Student: The target is molybdopterin synthase subunit MoaD from Arachidicoccus.

Target sequence: MNAEAEVLFFGNLTEVTGESSIRLWDVEDTDSVEQIVLNRYPELRKQMYLIALDRQLIHTNRLLKNNHTIAFMPPFSGG

Starting nanobody: QVQLVESGGGLVQAGGSLRLSCAVSGRTFSINAVGWFRQAPGKEREFVAGIRWSGRPNYVADSAKGRFTISRDNAKNSVYLQMDSLKPEDTALYYCAANDGDFISLNIGEDFYNYWGQGTQVTVSS

Co-folded model of the target and the binder:
């Protein structure tokens, strides 16, 4: 069973992708979403970013069961 | 303090295969990404492939897409570059590199990586 995800881009990442948000269907986990995003927007590979799942920063893969919001965010100054 | 050791380089005929290994030691819990770079004589060092230390996301440079595969073995703290259908232009010194810090991005810029191995030579003869 696969999920639908709204993917958000913040800060300079909106300029890099040309999007503030996109919607993905049939995604299994956050790793899959990241891979799709990197494949679609290759200039992101030159950027530093963090990923949040439903407003919580993640550092590891998370399974997606329901509709979720996944945010790509630029790093904050000073960490 | 993170140390990287490459292995698996050597001489191979065009069309052949090699598997490079990058053993990562030290504070491995802080590593976010590992990348492979290469430098041929007289050329700038270029990105070849990268992978997230935790997770599956990866990227292989266009020049190697479809021929090279990057993978990770968590149990051995190692990253592998499987190189198939090798061409003479793949001849280079191959480096593995790692990033630590708060950012989880998978980046192609060499300035993103703060730990580097010594390199392993790959030579592809025609």
């Amino acid at each position: 069973m696969n999920a639908e995800a709204e993917v958000l881009f913040f800060g300079n990442l909106t300029e890099v992708t040309g999007e503030s948000s996109i919607r993905l269907w049939d995604v299994e986990d956050t790793d899959s979403v990241e891979q799709i995003v990197l494949n679609r927007y290759p200039e992101l590979r030159k950027q530093m970013y963090l990923i949040a799942l439903d407003r919580q920063l993640i550092h590891t893969n998370r399974l997606l069961k329901n509709n979720h919001t996944i945010a790509f965010m630029p790093p904050f100054s000073g960490g | 303090q993170v140390q990287l050791v490459e292995s698996g380089g050597g001489l191979v005929q065009a069309g052949g295969s090699l598997r490079l290994s990058c053993a990562v030691s030290g504070r491995t819990f802080s590593i976010n990404a590992v990348g492979w770079f290469r430098q041929a004589p007289g050329k700038e060092r270029e990105f070849v492939a990268g992978i997230r230390w935790s997770g599956r996301p990866n990227y292989v440079a266009d020049s190697a897409k479809g021929r090279f595969t990057i993978s990770r073995d968590n149990a051995k703290n190692s990253v592998y570059l499987q190189m198939d259908s090798l061409k003479p232009e793949d001849t280079a010194l191959y480096y593995c590199a790692a990033n630590d810090g708060d950012f989880i991005s998978l980046n192609i810029g060499e300035d993103f990586y703060n730990y580097w191995g010594q390199g392993t030579q790959v030579t592809v003869s025609s």

Tutor: All structures and changes in binding here are predictions, not measurements.

Student: Numbering each chain sequentially, what does p.Arg52His do in the nanobody's CDR2?

Tutor: Computed binding goes down. Arg52 forms a salt bridge with the target's Glu34, and the mutant has no reliable pose. Histidine is shorter and mostly uncharged, so it probably cannot replace that pairing. The starting design remains the running best.

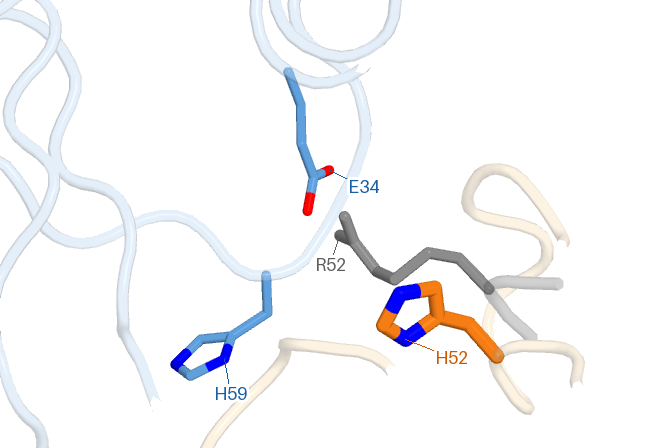
The p.Arg52His site near target Glu34 and His59, with the old side chain gray, the new one orange and target residues blue. Dashes in these pictures mark polar contacts in a single prediction; the text counts only contacts that most of the models share.

Student: What about p.Gly55Arg/p.Asp102Thr/p.Asn107Gln, spanning CDR2 and CDR3?

Tutor: The combination is predicted to be harmful. Gly55 only grazes the target's Asp31, and Asp102 its Leu50 and His59, whereas Asn107 rests on target Lys46 and hydrogen-bonds to the Gln47 backbone. A longer glutamine might misplace that bond, but the mutant's placement is uncertain and any of the mutations could be responsible.

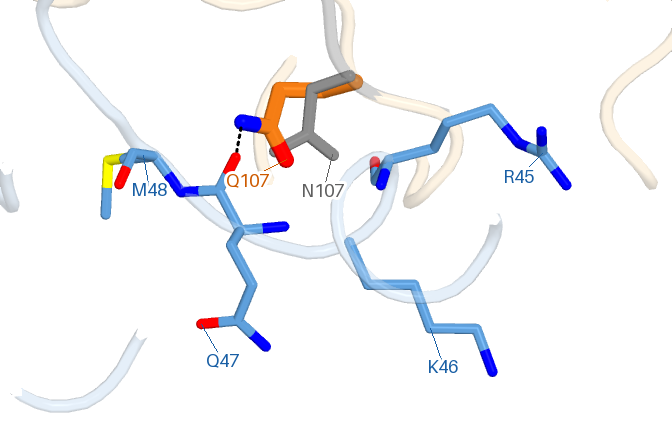
The p.Asn107Gln site with target Arg45, Lys46, Gln47 and Met48.

Student: And p.Ser105Val, in CDR3?

Tutor: It is computed to be unfavorable. Ser105 hydrogen-bonds to the backbone of target Gln47 and lies against Met48 and Tyr49. Valine has no hydroxyl and adds a branch, which may explain why no convincing complex emerges.

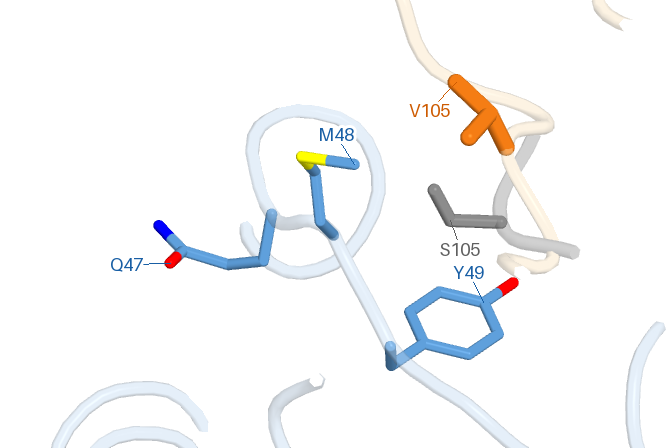
The p.Ser105Val site with target Gln47, Met48 and Tyr49.

Student: Threonine keeps a hydroxyl. How does p.Ile104Leu/p.Ser105Thr fare?

Tutor: Computed binding falls, and the pose is uncertain. Ile104 pairs backbone to backbone with target Tyr49, while its side chain touches the target's Ile51 and His59. Both mutations change the branching next to the main chain, which could disturb this close fit, though their effects cannot be separated.

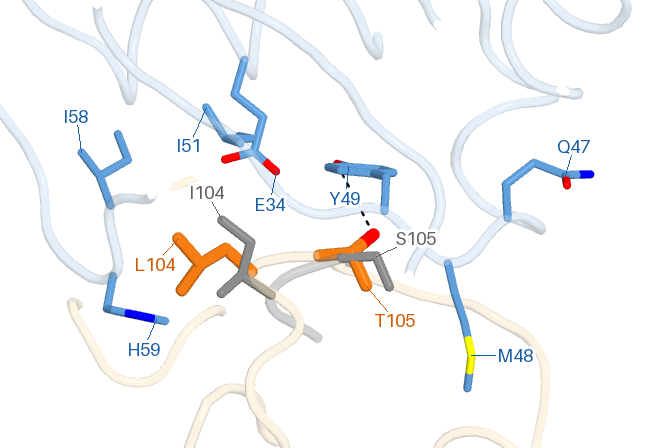
The p.Ile104Leu/p.Ser105Thr sites with target Gln47, Met48, Tyr49, Ile51 and His59.

Student: What happens with p.Ser54Pro/p.Ile108Asn?

Tutor: This mutant is predicted to be deleterious and has no dependable pose. Ser54 has no consistent partner, but Ile108 forms a backbone hydrogen bond with target Arg45 and lies along Arg45 and Lys46. Asparagine may cover their hydrocarbon stems poorly, or proline may distort CDR2.

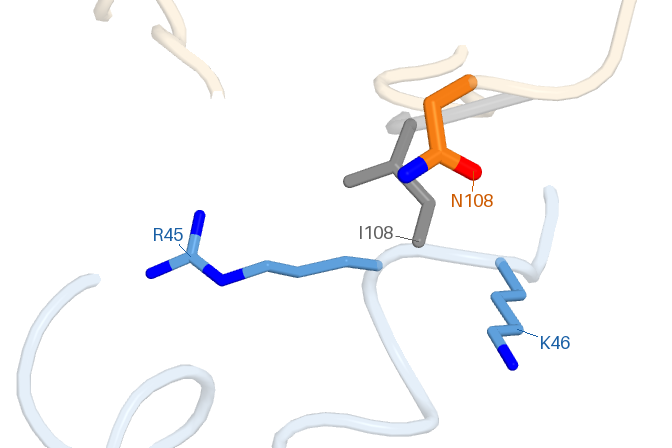
The p.Ile108Asn site with target Arg45 and Lys46.

Student: How about p.Tyr59Asp/p.Ile104Leu/p.Phe112Arg?

Tutor: Computed binding goes down, with no trustworthy arrangement to inspect. The binder's Tyr59 leans on and hydrogen-bonds to target Arg45, and Phe112 covers target Met48. Replacing both rings with charged groups plausibly sacrifices that packing, while Leu104 also alters the residue paired with target Tyr49.

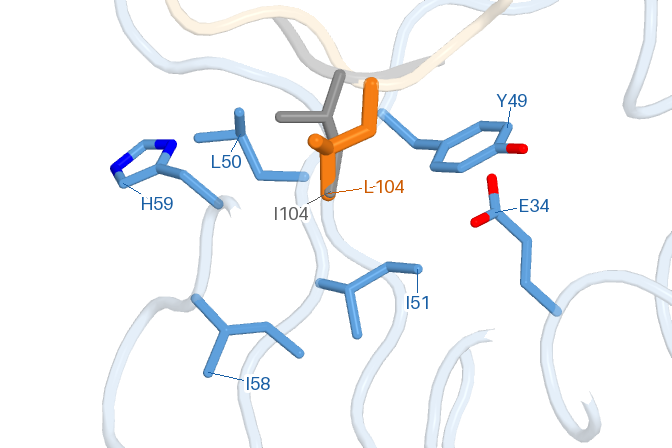
The p.Ile104Leu site with target Tyr49, Leu50, Ile51 and His59.

Student: What does p.Asn58Leu/p.Ser105Tyr do?

Tutor: The pair is computed to be unfavorable, and the model cannot place it with confidence. The binder's Asn58 has a backbone hydrogen bond to target Gln35, which leucine could in principle keep. Tyrosine may be too large for the serine's spot beside target Met48 and Tyr49, although it is not tested alone.

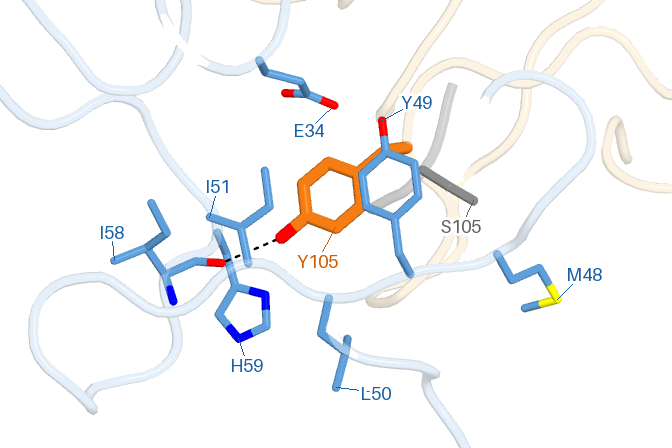
The p.Ser105Tyr site with target Met48, Tyr49, Leu50 and Ile51.

Student: And p.Ser54Leu/p.Ser105Trp/p.Asn107Gln?

Tutor: Computed binding drops sharply, leaving no credible pose. Ser54 has no steady contact to lose, but Ser105 and Asn107 both hydrogen-bond to the backbone of target Gln47. Enlarging them together may push CDR3 away from that loop.

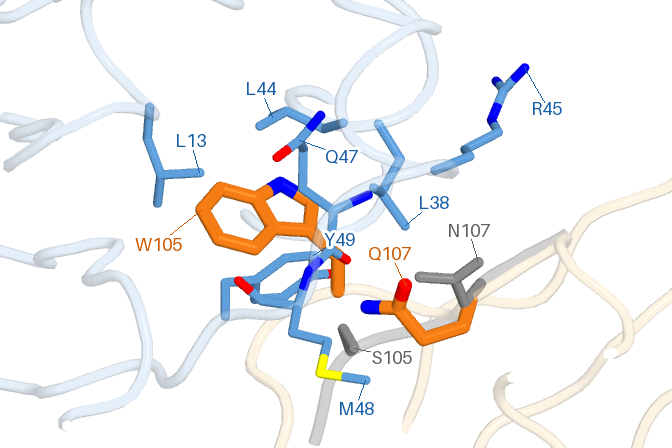
The p.Ser105Trp/p.Asn107Gln sites, laid onto the earlier design's pose, with target Arg45, Gln47, Met48 and Tyr49.

Student: What about p.Pro57Leu, in CDR2?

Tutor: It is predicted to be beneficial. Proline sits against Asp31 and Glu34 on a target helix, while leucine contacts Glu34 and Gln35. Binder Arg56 gains a salt bridge with target Glu28, and Ile104 gains packing on target Tyr49 and Leu50. The binder's Asn58 and Tyr59 lose their hydrogen bonds to target Gln35 and Arg45, but a less constrained loop may settle better overall. This mutant becomes the running best.

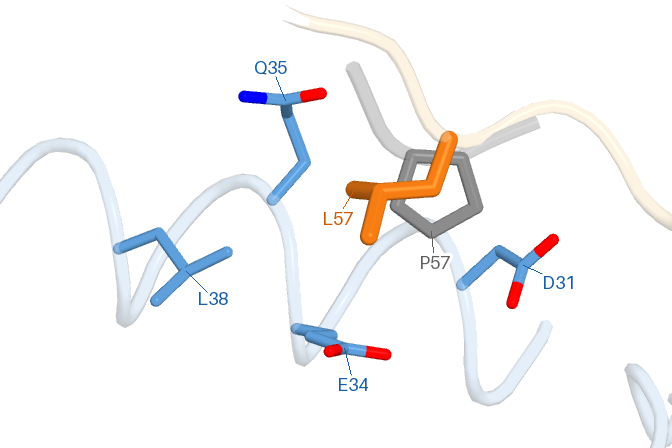
The p.Pro57Leu site with target Asp31, Glu34, Gln35 and Leu38.

Student: On that background, what does p.Arg56Ile/p.Ser105Thr do?

Tutor: It is predicted to be very harmful. Ile56 keeps the packing and backbone bond with target Asp31, but loses arginine's salt bridges to Glu28 and Asp29 and its hydrogen bond to Ser32. Thr105 still touches target Tyr49, yet neighboring Ile104 loses its backbone pairing there and its packing on Tyr49 and Leu50. Both loops give up contacts, so either mutation could matter.

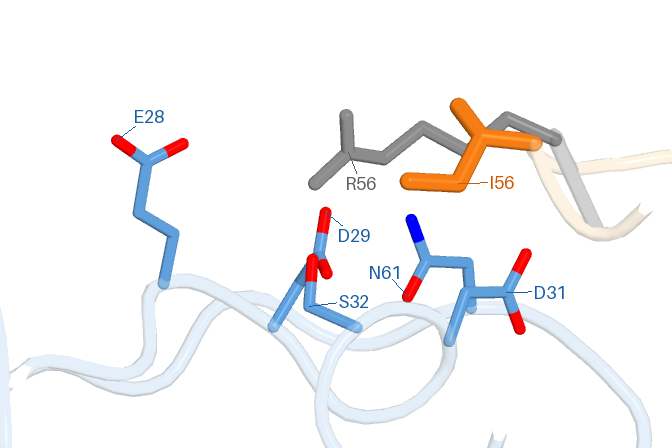
The p.Arg56Ile site with target Glu28, Asp29, Asp31 and Ser32.

Student: And p.Arg56Glu/p.Tyr59Phe?

Tutor: Computed binding goes down steeply, and no pose is well supported. Glutamate would bring negative charge to the target's Glu28, Asp29 and Asp31, so repulsion is a likely cause. Phenylalanine retains the ring that rests on target Arg45 and looks milder, but is not isolated.

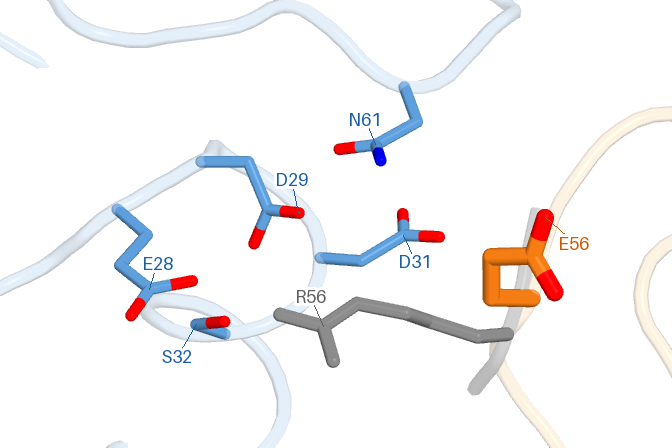
The p.Arg56Glu site with target Glu28, Asp29, Asp31 and Ser32.

Student: How does p.Tyr59Glu fare?

Tutor: It is computed to be strongly unfavorable. Glu59 keeps contact with target Arg45 and even adds a salt bridge, while Ile108 gains contact with target Met48. However, Ile104 loses the target's Ile58 and His59, and Asn107 loses its bond to the Gln47 backbone. The new charge pair apparently cannot compensate for the altered seating of CDR3.

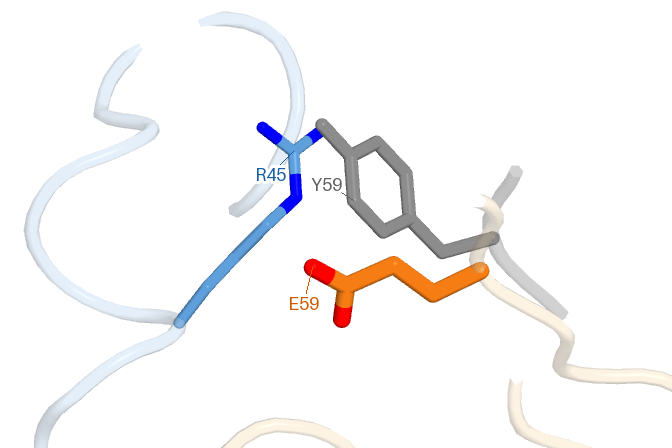
The p.Tyr59Glu site with target Arg45.

Student: What happens with p.Arg56Trp/p.Ile104Arg?

Tutor: Computed binding goes up greatly. Trp56 gives up arginine's salt bridges but spreads over target Asp29, Asp31, Ser32 and Gln35, hydrogen-bonding to Asp29 and keeping the backbone bond to Asp31. Arg104 preserves the backbone pairing with target Tyr49 and packs along Tyr49, Ile51, His59 and Thr60, though no longer Leu50 or Ile58. It also bonds to the target's His59 backbone and forms a salt bridge with Asp31, which binder Arg52 releases.

Binder Ser54 and Leu57 gain hydrogen bonds to target His59 and Asp31, respectively. A broad ring and a long, charge-tipped chain seem to suit this surface, though neither can be credited separately. This is the new running best.

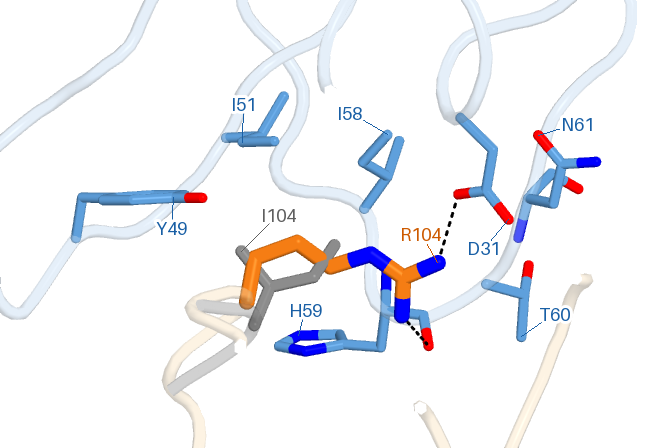
The p.Ile104Arg site with target Asp31, Tyr49, Ile51, His59 and Thr60.

Student: What does p.Ser54Glu do from there?

Tutor: It is predicted to be neutral. Serine's hydrogen bond to the target's His59 backbone gives way to glutamate resting on Thr60. Binder Arg52 regains its bridge to target Asp31, while Arg104 stops packing on target His59. These trades appear to cancel, and the running best stays unchanged.

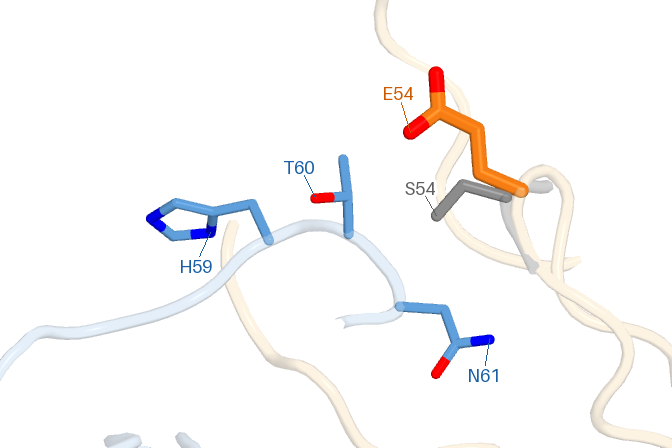
The p.Ser54Glu site with target His59, Thr60 and Asn61.

Student: And p.Asn107Thr?

Tutor: Computed binding declines. Threonine bonds to the backbone of target Arg45 instead of Gln47 and loses asparagine's packing on Lys46. Binder Arg52 regains target Asp31, but Ser54 loses its bond to target His59. Asparagine's reach and amide seem better matched to this loop.

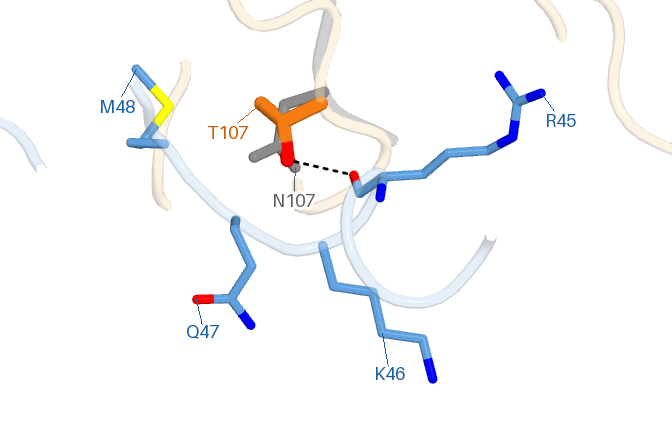
The p.Asn107Thr site with target Arg45, Lys46, Gln47 and Met48.

Student: What about p.Ser54Glu/p.Phe103Val/p.Gly109Leu?

Tutor: Together they are predicted to be helpful. Glu54 trades serine's bond to target His59 for packing on Thr60 and Asn61 and a bond to the Asn61 backbone. Val103 keeps phenylalanine's contacts with target Met48 and Pro75 and adds Leu50. Leu109 lies against target Lys46, where glycine had no lasting contact. Since Glu54 alone is neutral, the added nonpolar contacts, or the combination, probably explain the gain. All three mutations enter the running best.

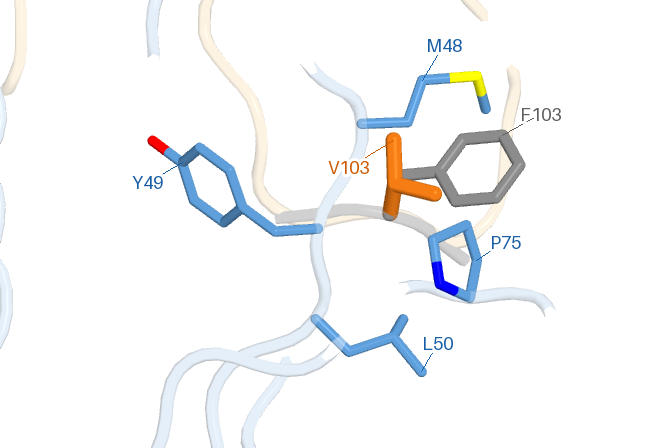
The p.Phe103Val site with target Met48, Tyr49, Leu50 and Pro75.

Student: How does p.Leu109Tyr compare?

Tutor: It is computed to be unfavorable. Tyrosine touches target Lys46 just as leucine does, so the contacts do not explain the decline. Leucine stays.

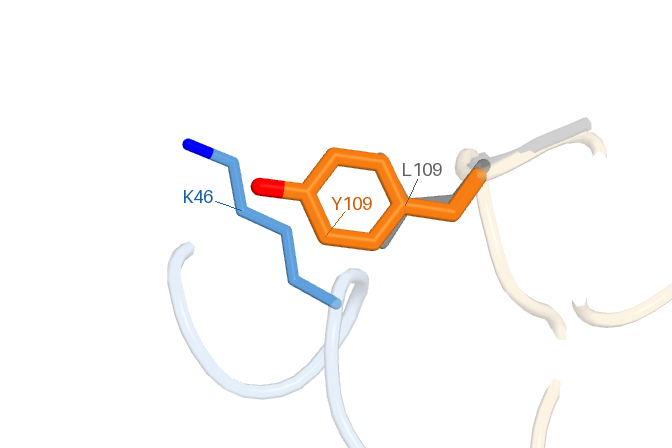
The p.Leu109Tyr site with target Lys46.

Student: And p.Glu54Asp/p.Leu109Tyr?

Tutor: This mutant is predicted to be severely deleterious, with no reliable pose. Tyr109 alone costs less, which suggests that Asp54 adds to the damage. It keeps glutamate's charge but may be too short to engage target Thr60 and Asn61 in the same way.

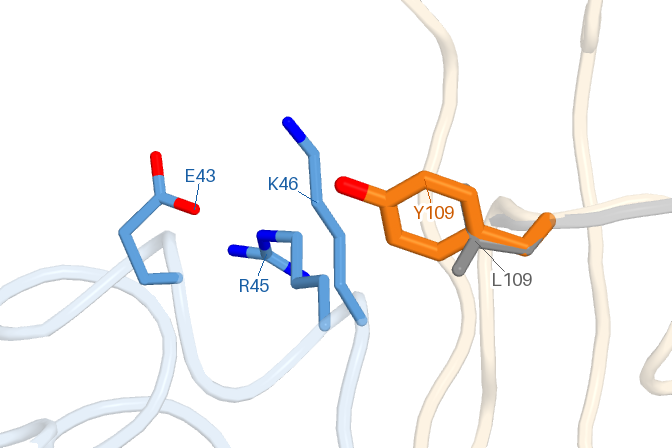
The p.Leu109Tyr site, laid onto the earlier design's pose, with target Glu43, Arg45 and Lys46.

Student: What does p.Arg52Asn/p.Ser105Leu do?

Tutor: Computed binding falls a long way, and the complex cannot be modelled with confidence. Asparagine cannot make Arg52's salt bridges to target Asp31 and Glu34, nor can leucine supply Ser105's hydrogen bonds to the target backbone at Gln47 and Tyr49. Both losses plausibly contribute.

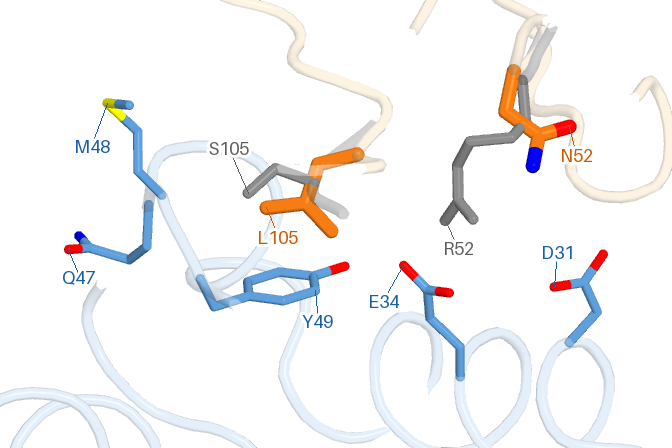
The p.Arg52Asn/p.Ser105Leu sites, laid onto the earlier design's pose, with target Asp31, Glu34, Gln47 and Tyr49.

Student: Which design is best overall?

Tutor: The one carrying p.Ser54Glu/p.Arg56Trp/p.Pro57Leu/p.Phe103Val/p.Ile104Arg/p.Gly109Leu. Its predicted binding is far better than the starting design's, and its interface is modelled confidently.

Its sequence: QVQLVESGGGLVQAGGSLRLSCAVSGRTFSINAVGWFRQAPGKEREFVAGIRWEGWLNYVADSAKGRFTISRDNAKNSVYLQMDSLKPEDTALYYCAANDGDVRSLNILEDFYNYWGQGTQVTVSS

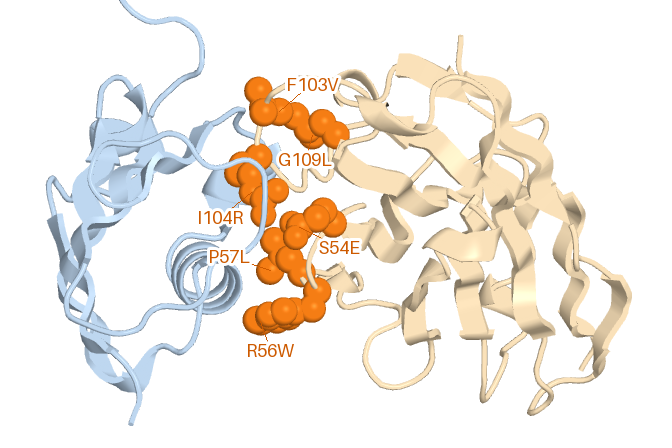
The whole final complex, with the target pale blue, the binder pale orange and side chains that differ from the start as orange spheres.

Student: So what does this target want from a binder?

Tutor: Around the target's acidic Asp29 to Gln35 stretch, the predictions favor positive charge from Arg52 and Arg104, a broad ring at binder position 56 and leucine at 57. Glu54 fits beside target Thr60 and Asn61, though it brings no gain alone.

Along target Arg45 to Ile51, they favor backbone pairing through binder positions 104 and 108, with small polar Ser105 and Asn107 bonding to the target's main chain. Around these they favor nonpolar packing: the binder's Val103 and Phe112 on Met48, Tyr59 and Ile108 on Arg45, and Leu109 on Lys46.

They argue against removing the charge at binder position 52, enlarging Ser105, replacing Asn107, shortening Glu54, putting tyrosine at 109 or placing acids at 56 or 59, though some of these are seen only in combination. A new salt bridge is not enough if CDR3 loses contacts in exchange.